Minibinder mutations at the surface of a four helix bundle protein

The target was a four helix bundle protein from the Parcubacteria group.

Target sequence: MIKSYKDLEIYQKAQKLYTLVIQLTNCFPRESFYLKDQLSRAANSVGANIAEGFGRSPAEFRNYLTKSLGSCNEIGSHLEDCAGSHYGDVLLARALIKEYDVLGKRIYSLRKVWMRF

Starting minibinder sequence: MTELERYEAEFRIIALLLFNQLLRKGKDSDEFVEILKELQDRFEEFKRAGRLKEFGAFVEEFMKEQ

Co-folded model of the target and the binder:
């Protein structure tokens, strides 16, 4: 039974990916601090918006899912910058790009069908 | 909260359970959309018949098939 946002696959995935983003950025050189900060904040926002929207009205939940989707896209863009600049582990960055693309598609599909109650 | 609002809230939880189950099984999001539409049609049938109390039993069997 779903009792909390913590039971949602998209939330659990968001939190798992967040820990991998932190792992990636711990290896960033000092000159990339701005990107490390932006990545960490965006990655945190994916799960936070899912949690905040859970239990709200259908329209509000859809709005929070839109915010989480936006954060997924922002992360993807920043990860491309990391890989292109060779900040951190490029293989991990490439894997994370794929994982956030999948997560974004899942969030989009849930939002798309979330009921007009 | 009205009785109908309570059943509609329960349906949202069921939809999330379905979403989680299908994604954990590796099914794509298009499959979720199609299966949810089928489940929603059945919810409306039970609602029109005044049988929302019985919808939970239907969902239990439906979820086993997914």
């Amino acid at each position: 039974m779903i009792k909390s946002y913590k039971d949602l696959e998209i939330y659990q995935k968001a939190q798992k990916l967040y820990t991998l983003v932190i792992q990636l950025t711990n290896c960033f050189p000092r000159e990339s601090f701005y990107l490390k900060d932006q990545l960490s904040r965006a990655a945190n926002s994916v799960g936070a918006n899912i949690a905040e929207g859970f239990g709200r009205s259908p329209a509000e939940f859809r709005n929070y899912l839109t915010k989480s989707l936006g954060s997924c896209n922002e992360i993807g863009s920043h990860l491309e910058d990391c890989a292109g600049s060779h900040y951190g582990d490029v293989l991990l960055a490439r894997a994370l790009i794929k994982e956030y693309d999948v997560l974004g598609k899942r969030i989009y599909s849930l939002r798309k069908v979330w009921m007009r109650f | 909260m009205t009785e109908l609002e309570r059943y509609e809230a329960e349906f949202r939880i069921i939809a999330l359970l379905l979403f989680n189950q299908l994604l954990r099984k590796g099914k794509d999001s298009d499959e979720f959309v199609e299966i949810l539409k089928e489940l929603q049609d059945r919810f409306e049938e039970f609602k029109r018949a005044g049988r929302l109390k019985e919808f939970g039993a239907f969902v239990e069997e439906f979820m086993k098939e997914q």

All structures described here were modelled, and the effects on binding were estimated from them without any experimental test.

The first design carried the binder mutation I13N and gave a large predicted gain. Ile13, in the binder's first helix, had made no lasting contact with the target. Asn13 lay against target Ile2 and hydrogen bonded to its backbone, so a small amide probably supplied an anchor that a hydrocarbon could not. Binder Ala15 also met target Trp114, and binder Val33 met target Ser109. This design became the template, the sequence on which further mutations were made.

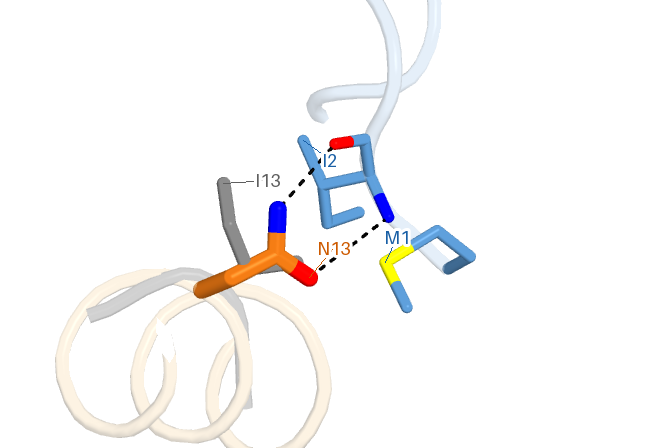
I13N beside target Met1 and Ile2, with the old side chain in gray, the new one in orange and target residues in blue. The close-ups each come from a single predicted structure, whose polar contacts are dashed; the description keeps to bonds found in a majority of the models.

With N20H, also in the first helix, the modelled interaction got much weaker. The template's Asn20 hydrogen bonded to the backbone of target Asp7 and Glu9 and rested against Leu8 and Glu9. The histidine variant could not be placed reliably on the target. Although histidine can form hydrogen bonds, its ring may not have reproduced the amide's geometry.

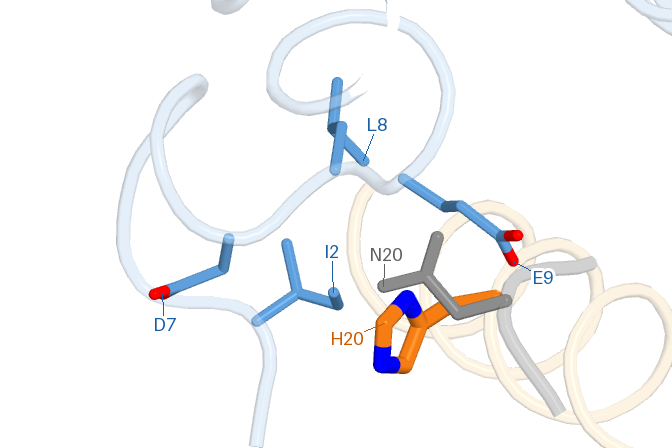
N20H with target Asp7, Leu8 and Glu9.

The pair N20W/V33Y was strongly disfavored by the calculation. It removed the Asn20 amide and enlarged Val33, which sat in the binder's second helix against target Ser109 and Val113. No dependable bound structure emerged. Either aromatic ring could have crowded the interface, but the two effects could not be separated.

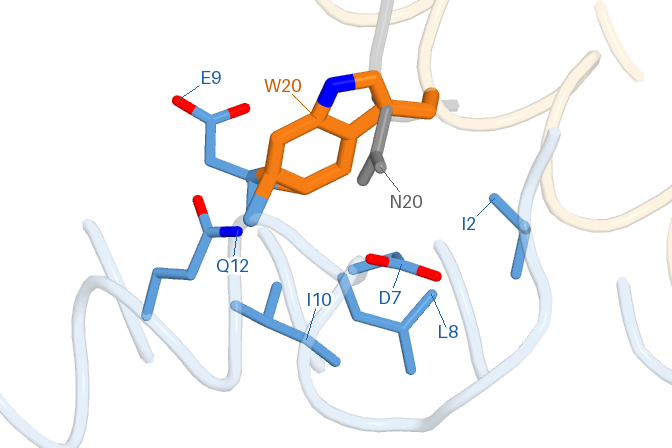
N20W among target Asp7, Leu8, Glu9 and Ile10.

Q40L, in the second helix, was predicted to be tolerated, and the template stayed as it was. Gln40 had hydrogen bonded to the backbone of target Val113 and touched Arg116 and Phe117, whereas Leu40 touched only Arg116. That hydrogen bond therefore seemed dispensable, or was offset by the more hydrophobic side chain.

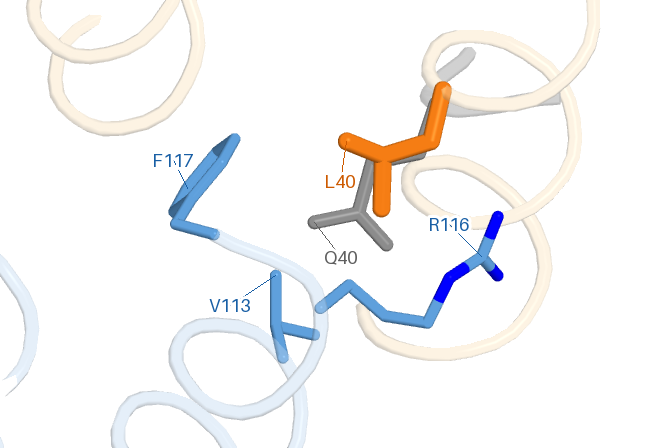
Q40L near target Val113, Arg116 and Phe117.

Combining R12E/F19I in the first helix brought a large predicted loss. Glu12 kept the arginine's contacts with target Trp114 and Phe117 but no longer reached Pro58. Phe19 had lain against target Ile10, Arg106 and Leu110, while the smaller Ile19 met Leu110 and Trp114. Binder Leu16 also lost target Leu110. The charge reversal, the altered packing or both could have been responsible.

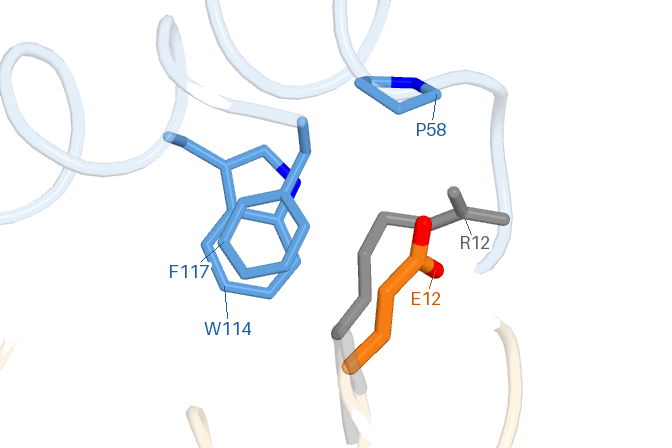
R12E with target Pro58, Trp114 and Phe117.

The L23R design was much less likely to bind, by the model. Leu23, in the first helix, had rested against target Glu9 and Arg106, and the variant had no trustworthy pose to compare. Arginine might have paired with the glutamate, but a plausible reading is that its positive charge was unwelcome so near target Arg106.

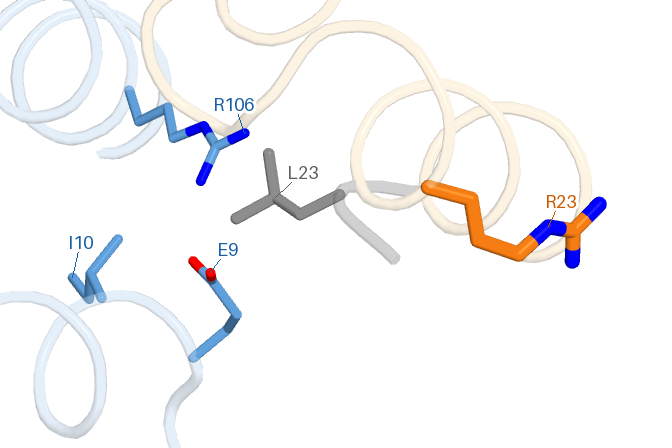
L23R, laid onto the earlier design's pose, with target Glu9, Ile10 and Arg106.

R12M left predicted binding about the same and was not adopted. Met12 stayed against target Trp114 and Phe117 while giving up Pro58. This suggested that neither the positive charge nor the proline contact was essential, provided a long side chain still offered nonpolar surface to the target's aromatic rings.

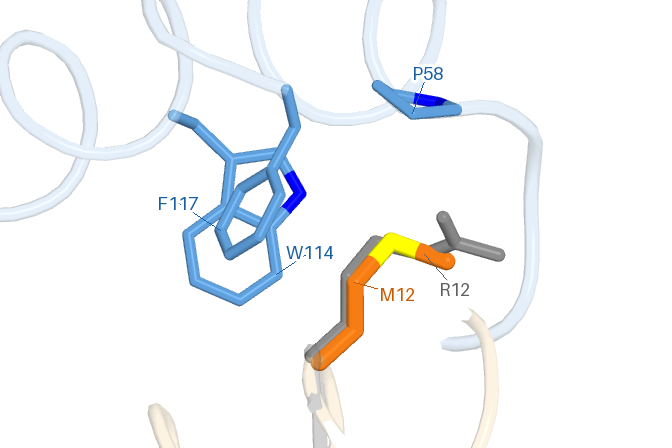
R12M beside target Pro58, Trp114 and Phe117.

F19W/N20M was predicted to be severely damaging. The model found no convincing arrangement for the complex. Methionine could not have replaced the hydrogen bonds from Asn20 to the target backbone, and tryptophan may have been too large for the space by target Ile10, Arg106 and Leu110. The result agreed with the earlier changes at position 20 without isolating either mutation.

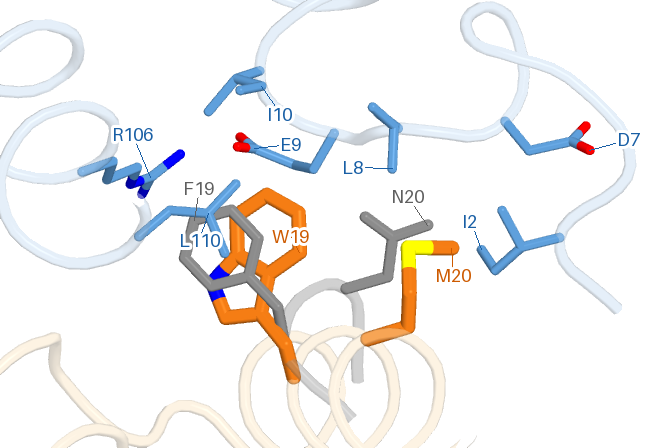
F19W/N20M with target Asp7, Glu9, Ile10, Arg106 and Leu110.

Introducing S29K in the second helix weakened the modelled interaction. Ser29 had hydrogen bonded to target Ser109 and to the backbone of target Lys105. Lys29 merely leaned against Lys105. The likely cost was exchanging a short, well-placed hydroxyl for a flexible positive side chain beside another lysine.

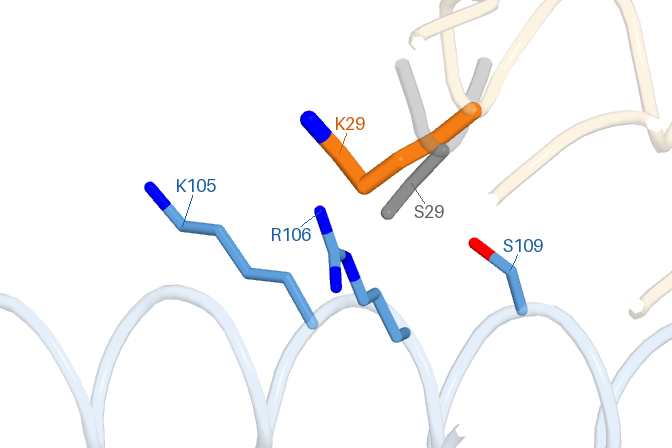
S29K near target Lys105, Arg106 and Ser109.

The calculation was neutral toward L23Y, so the template kept leucine. Tyr23 preserved the contacts with target Glu9 and Arg106 and added Ile10, while binder Lys27 gained a backbone hydrogen bond to target Arg106. The site apparently had room for a large uncharged residue, although the extra contacts yielded no clear predicted benefit.

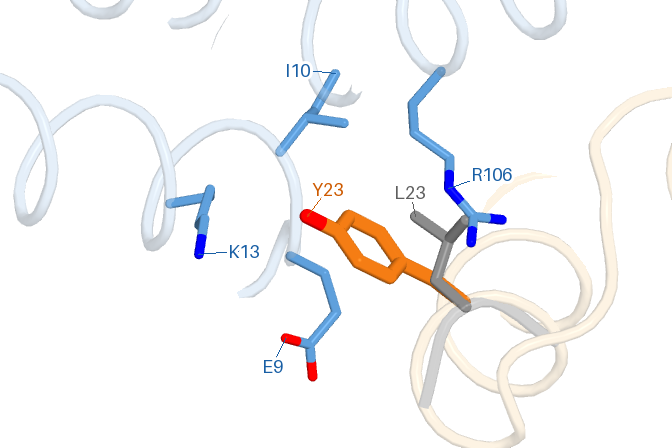
L23Y with target Glu9, Ile10, Lys13 and Arg106.

For L16V/F32D, the result was a large predicted loss. In the template, Leu16 of the first helix sat among target Ile2, Leu8, Phe54, Leu110 and Trp114, and Phe32 of the second covered target Ser109, Leu110 and Val113. The variant's binding mode was left uncertain. Shortening the leucine may have opened a cavity, and aspartate would have been costly to bury against so nonpolar a surface.

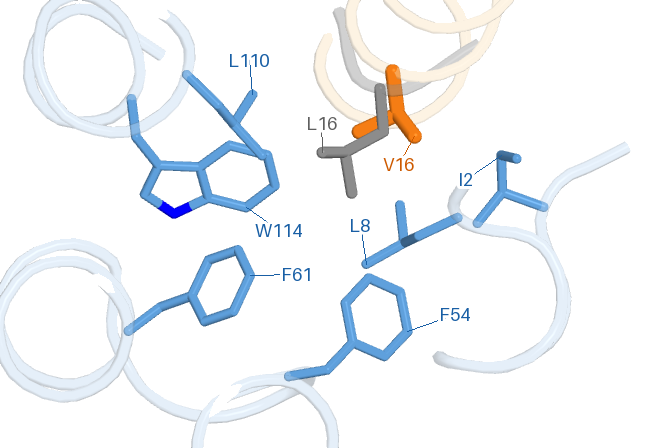
L16V among target Ile2, Leu8, Phe54, Leu110 and Trp114.

L16V/F19W made binding far less likely, by the model. Again there was no reliable pose to inspect. Binder Leu16 and Phe19 lay about a helical turn apart and both touched target Leu110, yet enlarging one evidently did not make up for shrinking the other. Neither mutation was tried alone, so their shares of the loss remained unknown.

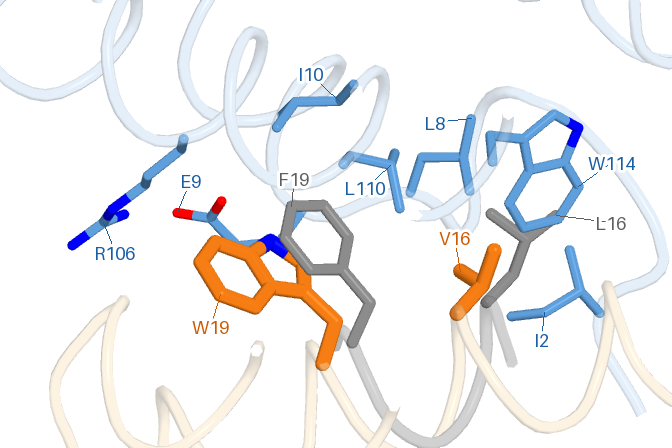
L16V/F19W with target Leu8, Ile10, Leu110 and Trp114.

The calculation strongly disfavored L36R, in the second helix. Leu36 had rested on target Val113, but Arg36 found no stable partner. Binder Phe32 and Val33 also lost touch with target Ser109, and a new hydrogen bond from binder Arg24 to target Gln12 did not compensate. Placing a charge at this hydrophobic contact probably disturbed how the helix sat on the target.

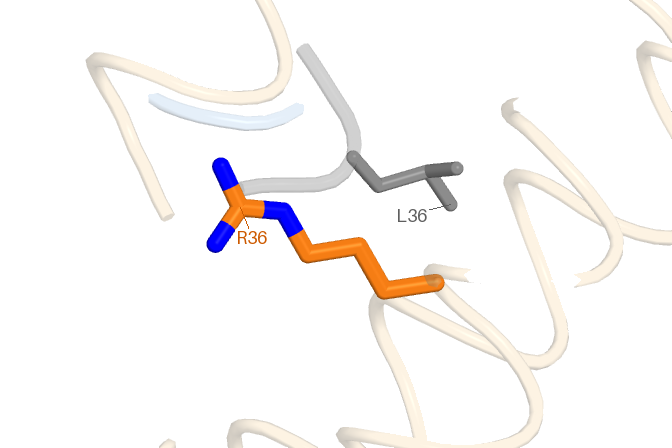
L36R, with the old binder laid onto the new pose and no target residue near enough to be drawn.

Q40I was predicted to be advantageous and joined I13N in the template. Ile40 gave up the glutamine's hydrogen bond to target Val113 but stayed against both Arg116 and Phe117. Leucine at this position had lost Phe117 and brought no gain, which suggested that the shape of the hydrophobic side chain mattered, with isoleucine's branching better suited to the ring.

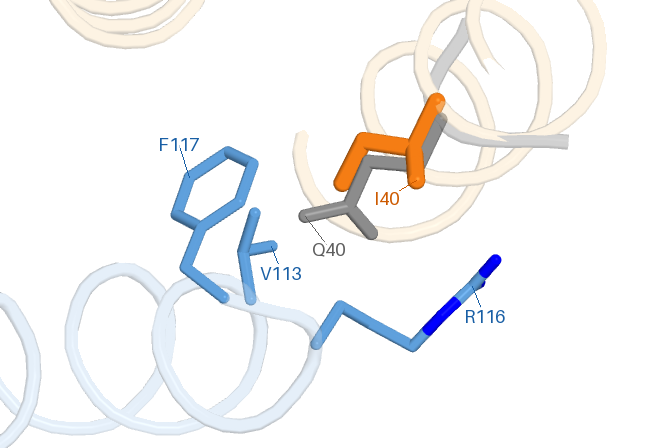
Q40I beside target Val113, Arg116 and Phe117.

On this template, R12Q produced a predicted loss. Binder Gln12 touched target Pro58, Trp114 and Phe117 just as arginine had, so those contacts did not explain the result. Glutamine may have offered the rings less nonpolar surface than arginine or methionine. Binder Lys37 also came close to the similarly charged target Arg116.

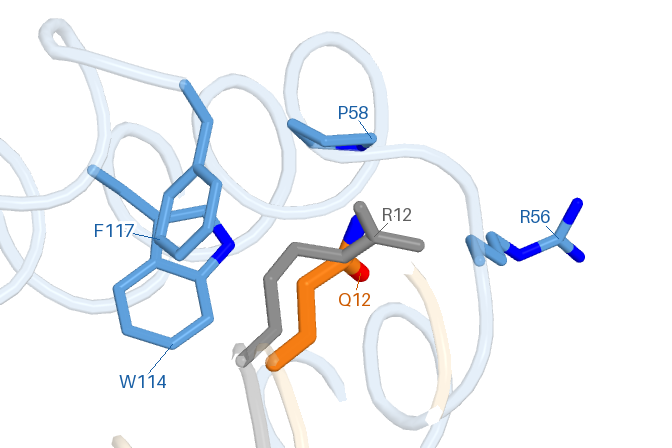
R12Q with target Arg56, Pro58, Trp114 and Phe117.

The modelled interaction got weaker with N13W. Asn13 had touched target Met1 and Ile2 and hydrogen bonded to the Ile2 backbone. Trp13 lay against target Ile2 and Phe54 without that bond, and binder Leu16 lost target Leu8. Since both isoleucine and tryptophan fared worse than asparagine, a precise polar contact appeared to matter more here than bulk.

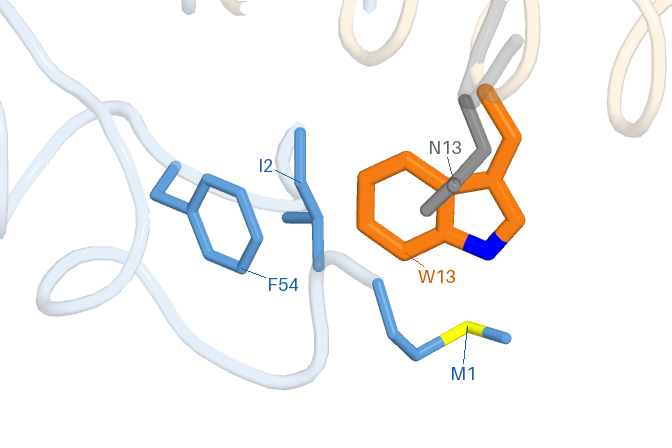
N13W near target Met1, Ile2 and Phe54.

R12E/I40R was predicted to be highly damaging. Glu12 lost target Pro58, and Arg40 retained target Phe117 but not Arg116. The template's salt bridge from binder Asp41 to target Arg116 disappeared as well. Repulsion between the arginines was a possible cause, but R12E had also been part of an earlier large loss, so the blame could not be assigned.

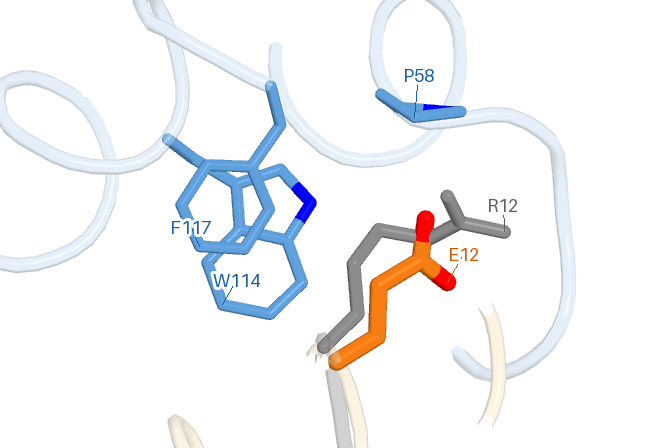
R12E alongside target Pro58, Trp114 and Phe117.

The N20L/F32A design was heavily disfavored by the calculation. Leu20 touched only target Leu8, with no hydrogen bonds to Asp7 or Glu9, and Ala32 fell short of the target. Binder Asn13 also lost its bond to the backbone of target Ile2. Leucine is close to asparagine in size, which pointed toward the missing polar anchors, though the alanine may have contributed.

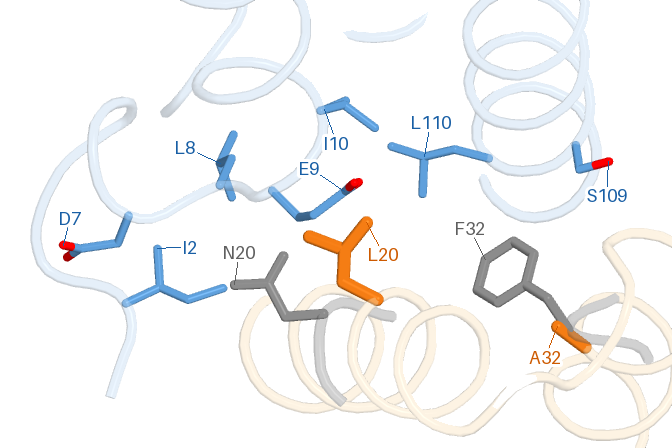
N20L/F32A with target Asp7, Leu8, Glu9, Ser109 and Leu110.

With F11L/F32I, the modelled interaction got stronger, and both mutations were kept. Leu11, in the first helix, rested on target Phe117 as phenylalanine had. Ile32 made no persistent contact where Phe32 had met target Ser109, Leu110 and Val113, and binder Phe19 lost target Ile10. The contacts did not account for the gain, and neither mutation could be credited alone, but an aromatic ring at position 32 was evidently not required.

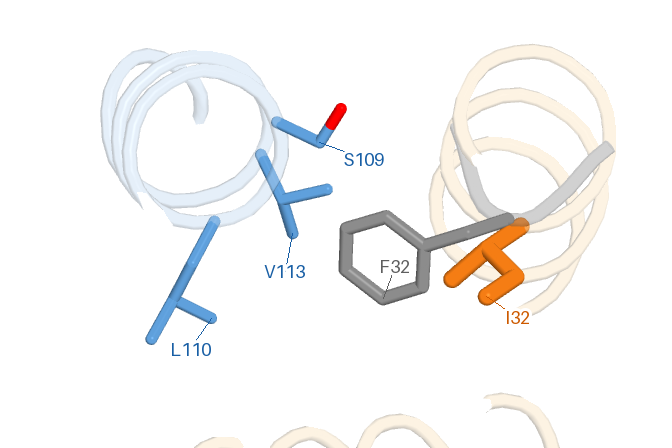
F32I near target Ser109, Leu110 and Val113.

The best design of the series was therefore F11L/I13N/F32I/Q40I, which had a confidently modelled interface and was predicted to be far more likely to bind than the starting sequence.

Final sequence: MTELERYEAELRNIALLLFNQLLRKGKDSDEIVEILKELIDRFEEFKRAGRLKEFGAFVEEFMKEQ

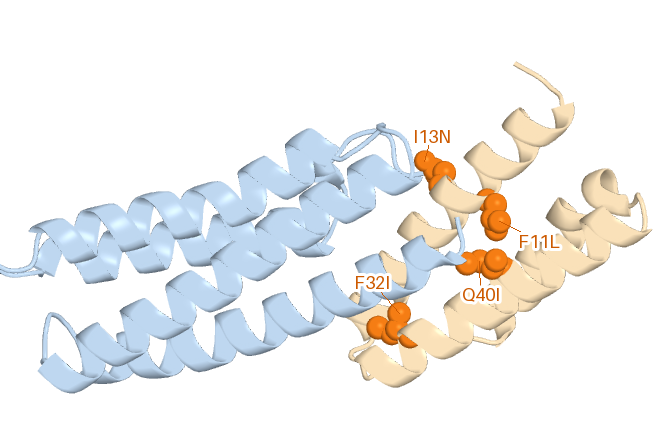
The whole final complex, with the target in pale blue, the binder in pale orange and the side chains changed by F11L/I13N/F32I/Q40I as orange spheres.

Overall, the predictions favored a binder that combined hydrogen bonds to the target backbone with close hydrophobic packing. Asparagine was preferred at binder positions 13 and 20, where it reached the backbone of target Ile2 and of Asp7 and Glu9, respectively. Between these anchors, binder Leu16 filled the nonpolar patch around target Leu8, Leu110 and Trp114, with Phe19 beside it, although those two positions were changed only in paired mutations. On the second helix, the calculation favored Leu36 against target Val113 and Ile40 against target Arg116 and Phe117, next to a salt bridge from binder Asp41 to Arg116.

The model allowed more freedom elsewhere in the binder: arginine or methionine at position 12, leucine or tyrosine at 23, and leucine at 11 together with isoleucine at 32. It disfavored every design that replaced either anchoring asparagine, shortened Leu16, resized Phe19 or put glutamine or glutamate at position 12. It also disfavored every design that introduced a charge at position 23, 29, 32, 36 or 40, sites that faced nonpolar or positively charged parts of the target.